A nanobody against an SCP2 sterol-binding domain

The starting design is a nanobody that meets its target, an SCP2 sterol-binding domain-containing protein from Actinomycetota, with all three CDR loops. The structures and effects described here come from computation, and none is measured in an experiment.

Target sequence: MASAAEVERSIRSLMKKLADASPAPDSIPDRTILCVLPDLKTAYRVELKKAKLRGLRKAETNEVTDARITARSDDLIALIDGRLGVAYAFLTGKVKIDAPASDLMMLRKLF

Starting nanobody: QVQLQESGGGLVQPGGSLRLSCAASGTTIRRLKMGWYRQAPGKERELVASINILGNTDYAESVEGRFTISRDNVKNTLYLQMNSLKPEDTAMYYCRDVLTDSWGQGTQVTVSS

Predicted complex (target, then binder):
């Protein structure tokens, strides 16, 4: 189990990696995303806009967003660091992704 | 639209090395999912190596430990370093931008005595 501070640092590192990648703004739809961490009993909200992540804040675990990602704190950090594969985590239940089917297909093309 | 051009193929002896390059144009510096694929005569095209939006890499089992995929964001170029080459590595090698499903025309690698 990781601390909230470790999770926040990891999410901010993801925000920076995506910003440095400079993906085409029109190729990725805008979304609000809730990242739920059951082991920490908390959630984080980020906004995906023009293919960049921004606006990281704590949120209630039931906040309504366009997409919802649920994972344990250690698993989320491992996913961001690349130590845990996205497909493996999805198939084994280490991450739950509630999002439109088109978004899931796009995730496969990026990760 | 992404345009991709491979280079660096050639004839090499078993045990040798080659470095393939894939120059990308028509877009900004790319850090999205890209990959190297190969197709030997009479076989289906197969994934050799991929690098995702975060820079994490994945390799086919047959090349793990021998090949290294990398990306130079300044030159907007994808690389495949191929070491300890074997006759079984003989194929046409293609680079791909996964998001746009864009392919290069390929570069031939031939490993023969």
């Amino acid at each position: 189990m990781a601390s909230a501070a470790e999770v926040e640092r990891s999410i901010r590192s993801l925000m920076k990696k995506l910003a440095d990648a400079s993906p085409a703004p029109d190729s990725i739809p805008d979304r609000t995303i809730l990242c739920v961490l059951p082991d920490l009993k908390t959630a984080y909200r980020v906004e995906l806009k023009k293919a960049k992540l921004r606006g990281l804040r704590k949120a209630e675990t039931n906040e309504v967003t366009d997409a919802r990602i649920t994972a344990r704190s250690d698993d989320l950090i491992a996913l961001i660091d690349g130590r845990l594969g996205v497909a493996y985590a999805f198939l084994t239940g280490k991450v739950k992704i509630d999002a439109p089917a088109s978004d899931l297909m796009m995730l496969r093309k990026l990760f | 639209q992404v345009q991709l051009q491979e280079s660096g193929g050639g004839l090499v002896q078993p045990g040798g090395s080659l470095r393939l390059s894939c120059a990308a144009s028509g877009t900004t510096i790319r850090r999205l999912k890209m990959g190297w694929y190969r197709q030997a005569p009479g076989k289906e095209r197969e994934l050799v190596a991929s690098i995702n939006i975060l820079g994490n890499t994945d390799y086919a089992e047959s090349v793990e430990g021998r090949f290294t995929i990398s990306r130079d964001n300044v030159k907007n170029t994808l690389y495949l370093q191929m070491n300890s080459l074997k006759p079984e590595d003989t194929a046409m090698y293609y680079c791909r931008d996964v998001l746009t499903d864009s392919w290069g025309q390929g570069t031939q690698v031939t490993v023969s005595s």

Numbering runs sequentially along each chain, not by an antibody scheme. The binder's CDR1 stretches from the target's D20 to P23 across to its final residues, R108 to F111. CDR2 gathers around the target's F111, with I53 against L18 and L110 and joined to L110 backbone to backbone. CDR3 leans on the target's K109. Every replacement is in the binder, and each design is compared with the running best, initially this one.

1. What happens with I29Y, R31L and L54Y? In CDR1, I29 grazes the target's S22, while R31 bonds to its D20 backbone and rests on A21; in CDR2, L54 touches the target's L14, K17 and F111. The design is far less likely to bind, by the model. No reliable pose emerges, so the contacts cannot tell us which replacement is responsible.

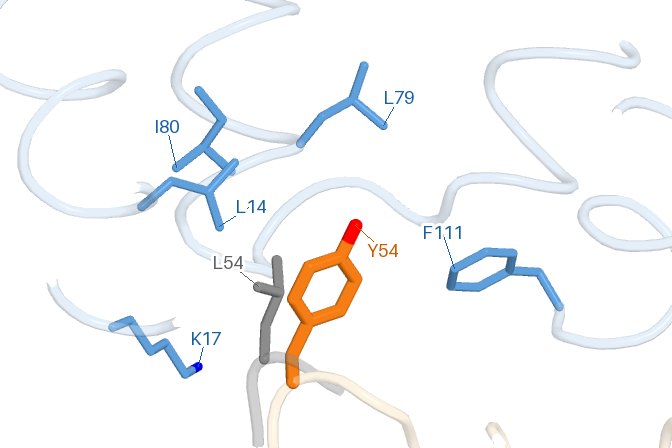
L54Y beside the target's L14, K17 and F111, with the old side chain gray, the new one orange and target residues blue. Throughout, dashed lines are the polar contacts of just the one model drawn; the text follows the consensus of the predictions, so the two can differ.

2. How about R30E, L54F and L99W? R30 brushes the target's A21, L54 sits by its F111, and L99 in CDR3 lies against its K109. The modelled interaction gets weaker, and again the binder cannot be placed with confidence. Both designs so far put a ring at 54, which may be too bulky there, though neither tests it alone.

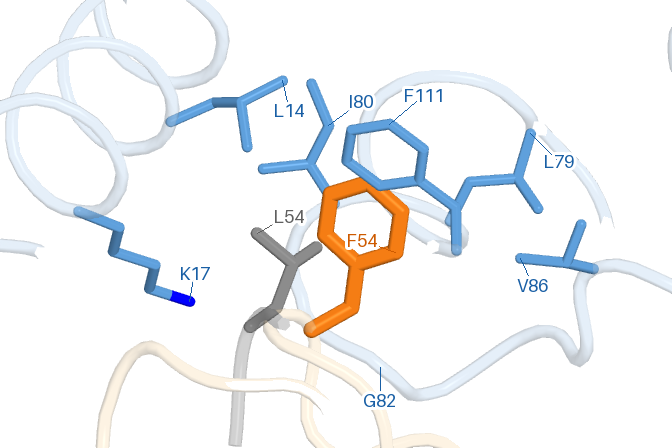
L54F with the target's L14, K17, I80 and F111.

3. Do T28S, I29L and R31N make a difference in CDR1? T28 and I29 only skim the target's S22, and R31 bonds to its D20 backbone. The set is predicted to be harmless, with no clear gain. S28 and L29 keep no lasting contact, while N31 bonds to the target's A21 backbone instead. One backbone hydrogen bond seems to stand in for another, so the arginine looks dispensable.

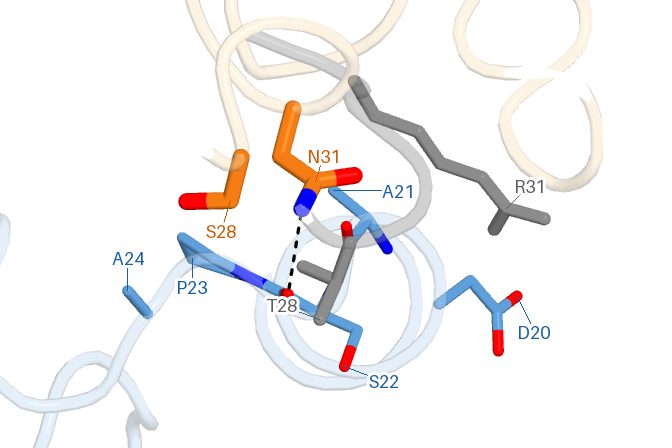
R31N and T28S near the target's D20, A21 and S22.

4. What follows from R31A, L32T and K33R? R31 holds the target's D20 backbone, L32 touches its P23, and K33 lies along its K109 to F111, bonding to the R108 and F111 backbones. The modelled interaction gets much stronger, and this becomes the running best. The pose shifts: A31 nestles against the target's D20 and A21, and T32 moves near its K109. R33 keeps the lysine's hydrogen bonds and pairs backbones with the target's K109, despite lying near the like charge of R108. The binder's D58 now forms a salt bridge with that R108. The new seating probably explains the gain, but no single replacement can claim it.

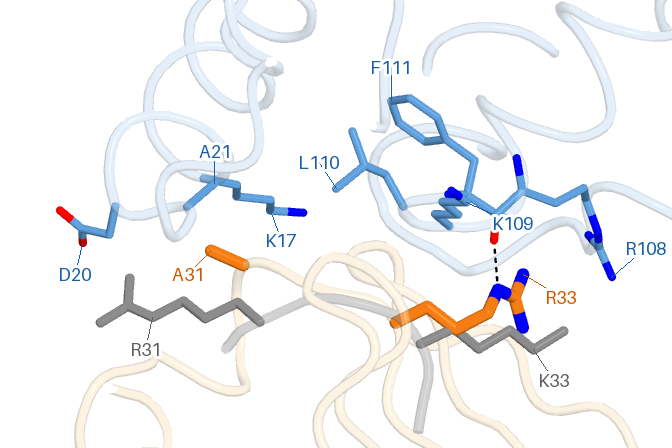
K33R and R31A with the target's D20, A21 and R108 to F111.

5. Where do N52F, L54M and D58Q take CDR2? N52 bonds to the target's F111 backbone, L54 now touches its I80 and F111, and D58 pairs with its R108. Together they are predicted to be very harmful. F52 lies against the target's L110 and F111, and M54 adds its L14, but the hydrogen bond at 52 and the salt bridge vanish. The extra nonpolar contact apparently cannot repay those losses.

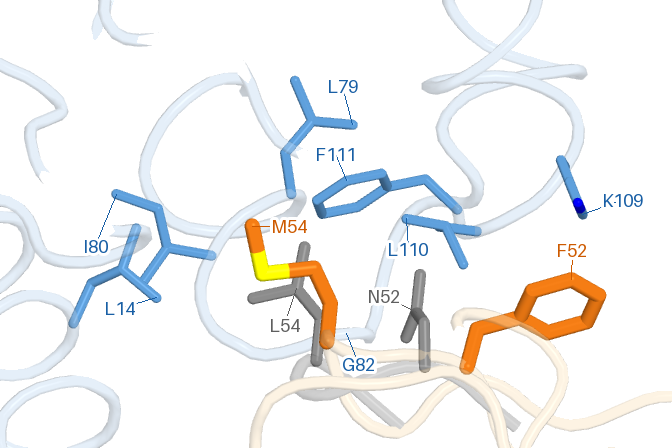
L54M and N52F among the target's L14, I80, L110 and F111.

6. What do N56Y, D58E and V98Y do? N56 touches the target's G85 and bonds to its V86 backbone, D58 holds its R108, and V98 in CDR3 meets its K109. This design is more likely to bind, by the model, and takes over as the running best. Y56 spreads across the target's loop from G82 to G85, E58 preserves the salt bridge, and Y98 stays on K109. Glycines leave backbone exposed for a flat ring to cover, a plausible source of this shared gain.

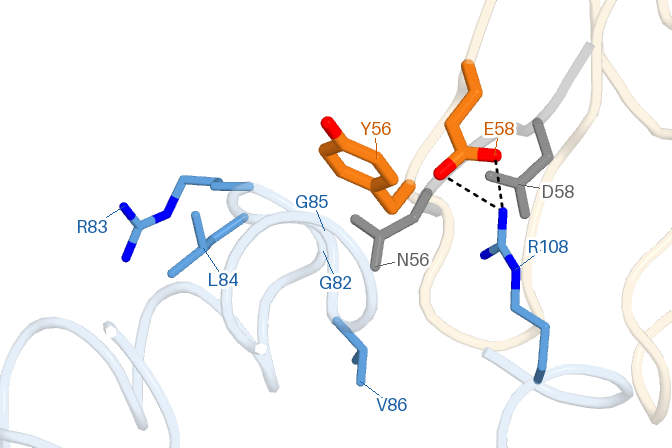
N56Y and D58E with the target's G82 to V86 and R108.

7. What comes of R33S, G55N and E58L? R33 runs along the target's R108 to L110, G55 just reaches its G82, and E58 supplies the salt bridge. The modelled interaction gets much weaker, with no trustworthy pose to inspect. Serine is short and leucine uncharged, so the likely cost is giving up both side chains that engage the target's R108.

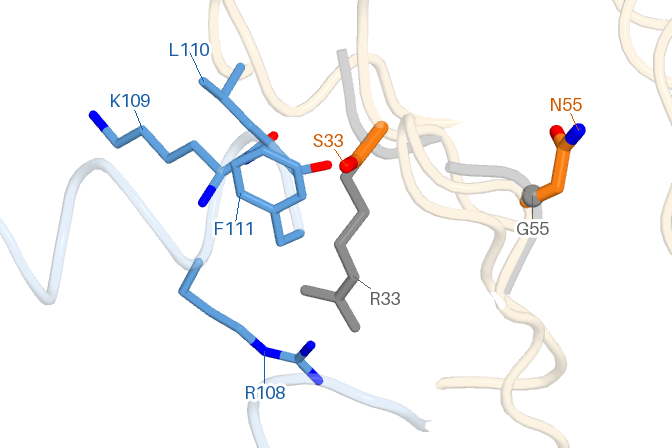
R33S and G55N, laid onto the earlier design's pose, with the target's R108 to F111.

8. How does the model take N52L, L54Y and Y56D? N52 and L54 flank the target's F111, and Y56 covers its G82 to G85 loop. The replacements are predicted to be very harmful, and the binder finds no dependable position. Leucine cannot make asparagine's side-chain hydrogen bond, aspartate covers less than tyrosine, and 54 again carries a ring; any of these could contribute.

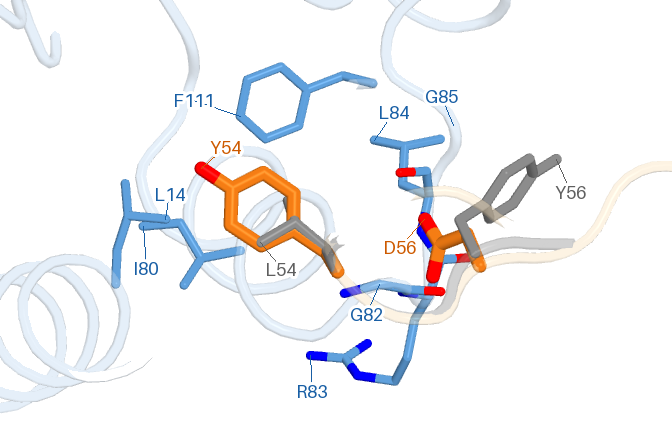
L54Y and Y56D, laid onto the earlier design's pose, near the target's I80, G82 to G85 and F111.

9. And R30N with L54V? R30 rests on the target's A21, and L54 against its I80 and F111. The pair is predicted to be helpful, and both are carried forward in a new running best. N30 stays on A21, V54 keeps leucine's partners and adds the target's G82, and the binder's T28 gains a hydrogen bond to the A21 backbone. A compact nonpolar side chain may seat better at 54, though N30 could matter as much.

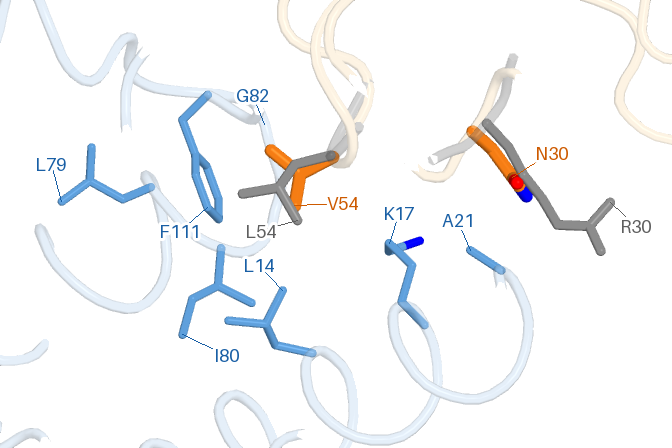
L54V and R30N with the target's A21, I80, G82 and F111.

10. What is the effect of A31F, R33K and V54A? A31 sits by the target's A21 and P23, R33 along its R108 to L110, and V54 among its I80, G82 and F111. By the model, binding becomes far less likely. F31 reaches as far as the target's L18, I28 and A51, but K33 loses R108, A54 retains only F111, and the binder's E58 salt bridge breaks. The ring may gain its contacts by unsettling others, while alanine looks too small at 54.

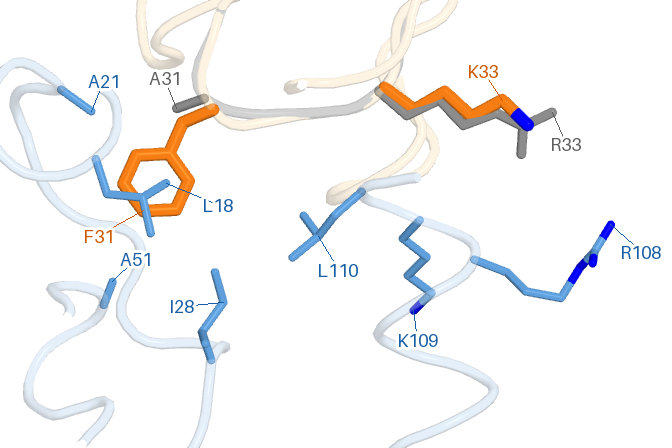
A31F and R33K with the target's L18, A21, I28, A51 and R108 to L110.

11. How do N30Y, N52D and I53V fare? N30 touches the target's A21, N52 bonds to its F111 backbone, and I53 lies against its L110 and F111. The modelled interaction gets weaker. Y30 and V53 keep the same partners, but D52 loses the hydrogen bond, perhaps because aspartate lacks asparagine's donor group. The binder's A31 also slips off the target's A21 and P23.

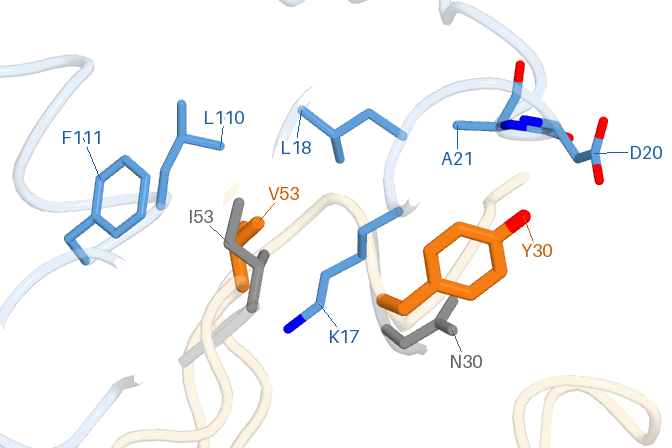
I53V and N30Y near the target's A21, L110 and F111.

12. What about N52G, G55L and Y56E? N52 holds the target's F111, G55 grazes its G82, and Y56 spans its G82 to G85. This combination is predicted to be harmful. G52 hardly reaches the target, L55 finds no stable partner, and E56 touches only the target's G82 and G85. Thinner coverage of both F111 and the loop is the probable cause.

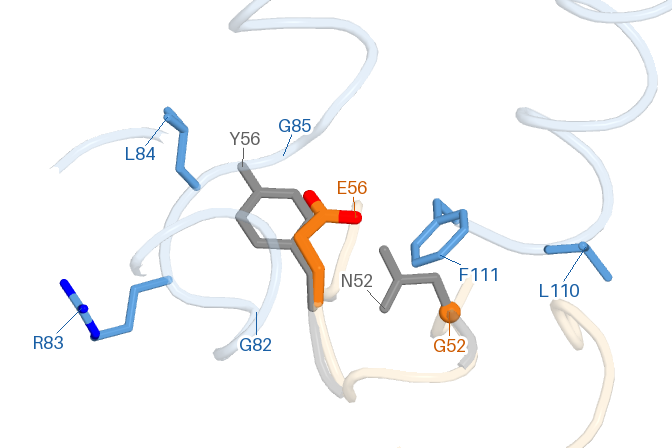
Y56E and N52G with the target's G82 to G85, L110 and F111.

13. What changes with I53F and Y56M? I53 rests on the target's L110 and F111, and Y56 on its G82 to G85 loop. The design is much less likely to bind, by the model. F53 adds the target's L14, K17 and L18, while M56 gives up its R83, and the binder's R33 and L99 loosen their hold on R108 and L110. The contacts do not fully explain so large a drop; the ring at 53 may crowd the interface.

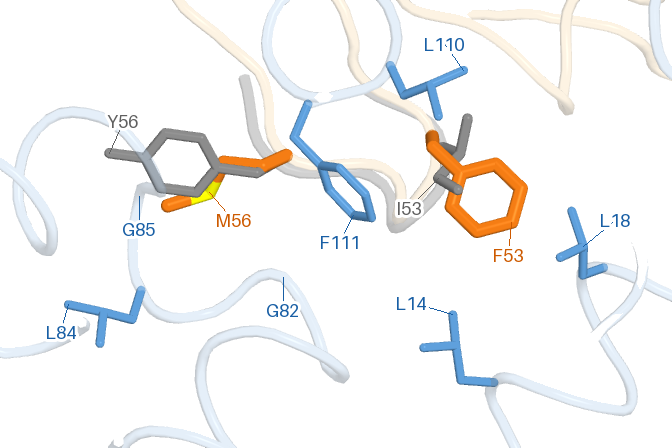
I53F and Y56M with the target's L14, L18, G82, L84, G85 and F111.

14. What do we get from T32G, V54T and E58L? T32 now bonds to the target's K109 backbone, V54 touches its I80, G82 and F111, and E58 pairs with its R108. The modelled interaction gets weaker. The hydrogen bond and salt bridge both go, and T54 loses G82. Threonine resembles valine in shape but brings a hydroxyl to a nonpolar patch, so each replacement has a plausible cost.

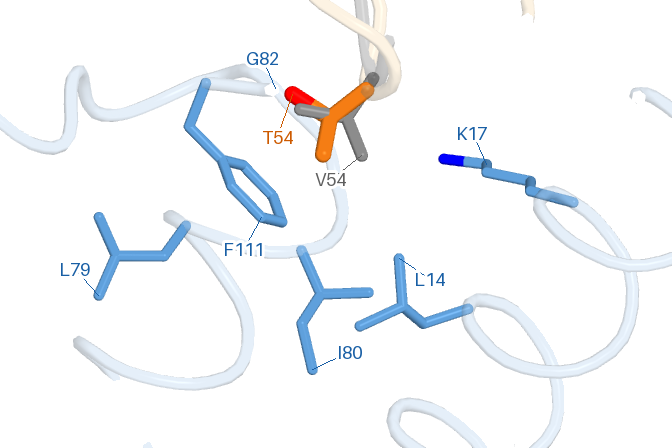
V54T beside the target's I80, G82 and F111.

15. How does the interface respond to I53L and E58Y? I53 meets the target's L110 and F111, and E58 neutralizes its R108. The two are predicted to be very harmful. L53 keeps the backbone bond but shifts its side chain from the target's L110 toward L18, and Y58 makes no persistent contact. Every uncharged residue tried at 58 comes with a setback, which suggests the acid matters.

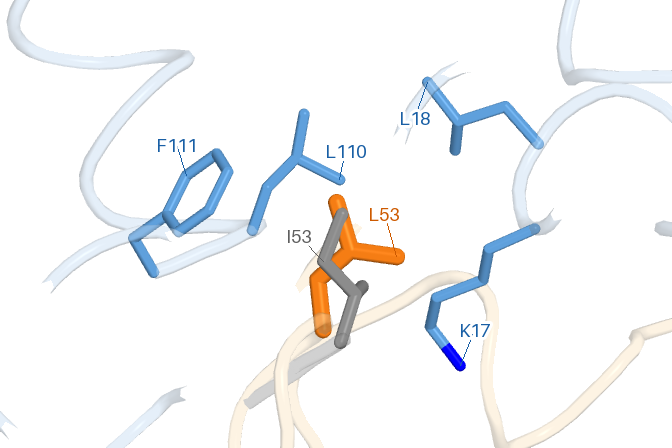
I53L among the target's K17, L18, L110 and F111.

16. Where do N52R and Y98F lead? N52 bonds to the target's F111 backbone, and Y98 lies on its K109. Binding is far less likely, by the model. F98 stays with K109, while R52 bonds to the target's R108 backbone instead, and the binder's T32 loses its bond to K109. Arginine may overshoot the spot asparagine fills, and it adds positive charge beside an already positive stretch.

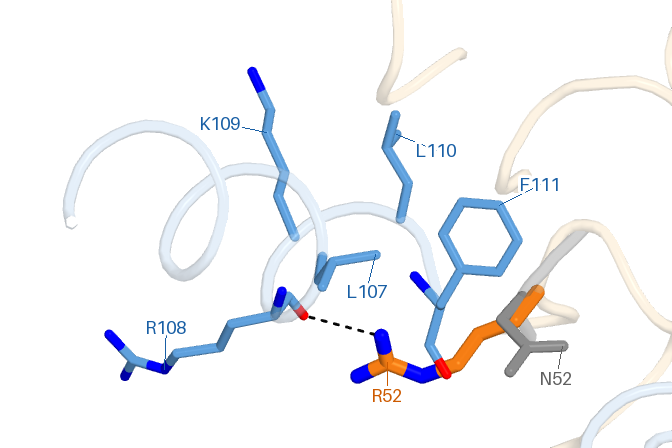
N52R with the target's L107 to F111.

17. What happens under A31I, I53V and L99P? A31 fits against the target's A21 and P23, I53 against its L110 and F111, and L99 against its S27 and L110. The modelled interaction gets much weaker. V53 keeps its partners, but I31 loses P23 and P99 moves to the target's K109. The binder's T28, T32 and R33 lose their hydrogen bonds to the A21 and K109 backbones. Bulk at 31 or a rigid proline may push CDR1 out of register.

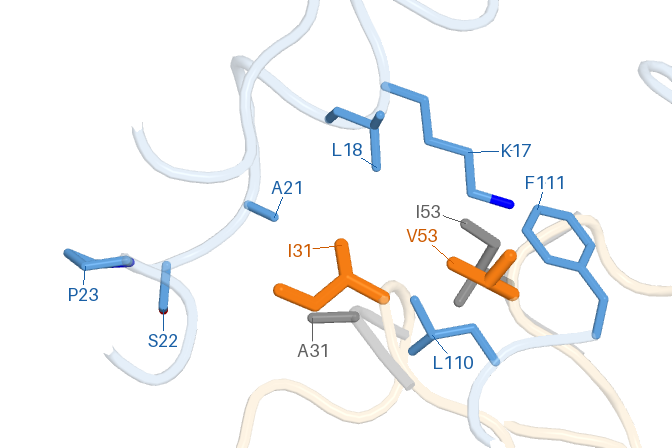
I53V and A31I with the target's A21, P23, L110 and F111.

The best overall is design 9, which carries R30N, R31A, L32T, K33R, L54V, N56Y, D58E and V98Y. Its interface is predicted with confidence, and by the model it is far more likely to bind than the starting nanobody.

Final nanobody: QVQLQESGGGLVQPGGSLRLSCAASGTTINATRMGWYRQAPGKERELVASINIVGYTEYAESVEGRFTISRDNVKNTLYLQMNSLKPEDTAMYYCRDYLTDSWGQGTQVTVSS

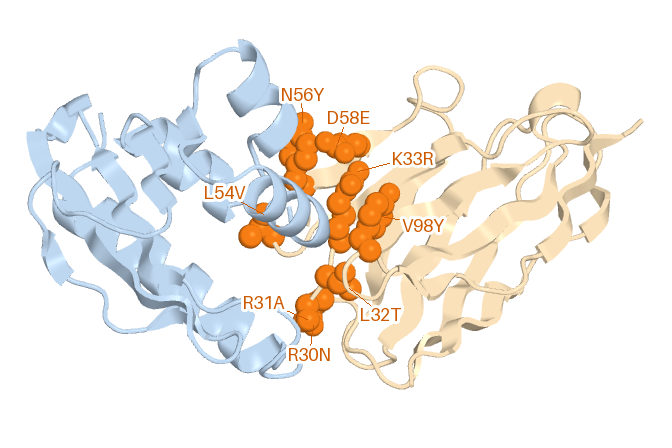
The whole final complex, with the target pale blue, the binder pale orange and side chains that differ from the start as orange spheres.

What does this target want from a binder? Since replacements always come in groups, the preferences are inferred. The predictions favor a firm hold on the target's R108 to F111: arginine at binder position 33 along that stretch, threonine at 32 and asparagine at 52 bonding to its backbone, isoleucine at 53 against L110 and F111, and an acid at 58 facing R108. Around this core, they favor a compact nonpolar valine at 54, a flat tyrosine at 56 over the target's G82 to G85, and a small alanine at 31 by its A21, with tyrosine at 98 and leucine at 99 supporting K109 and L110. They disfavor rings at 53 or 54, large nonpolar residues at 31, an uncharged 58, any of the tested substitutes for N52, and extra nonpolar contact bought at the expense of the backbone hydrogen bonds.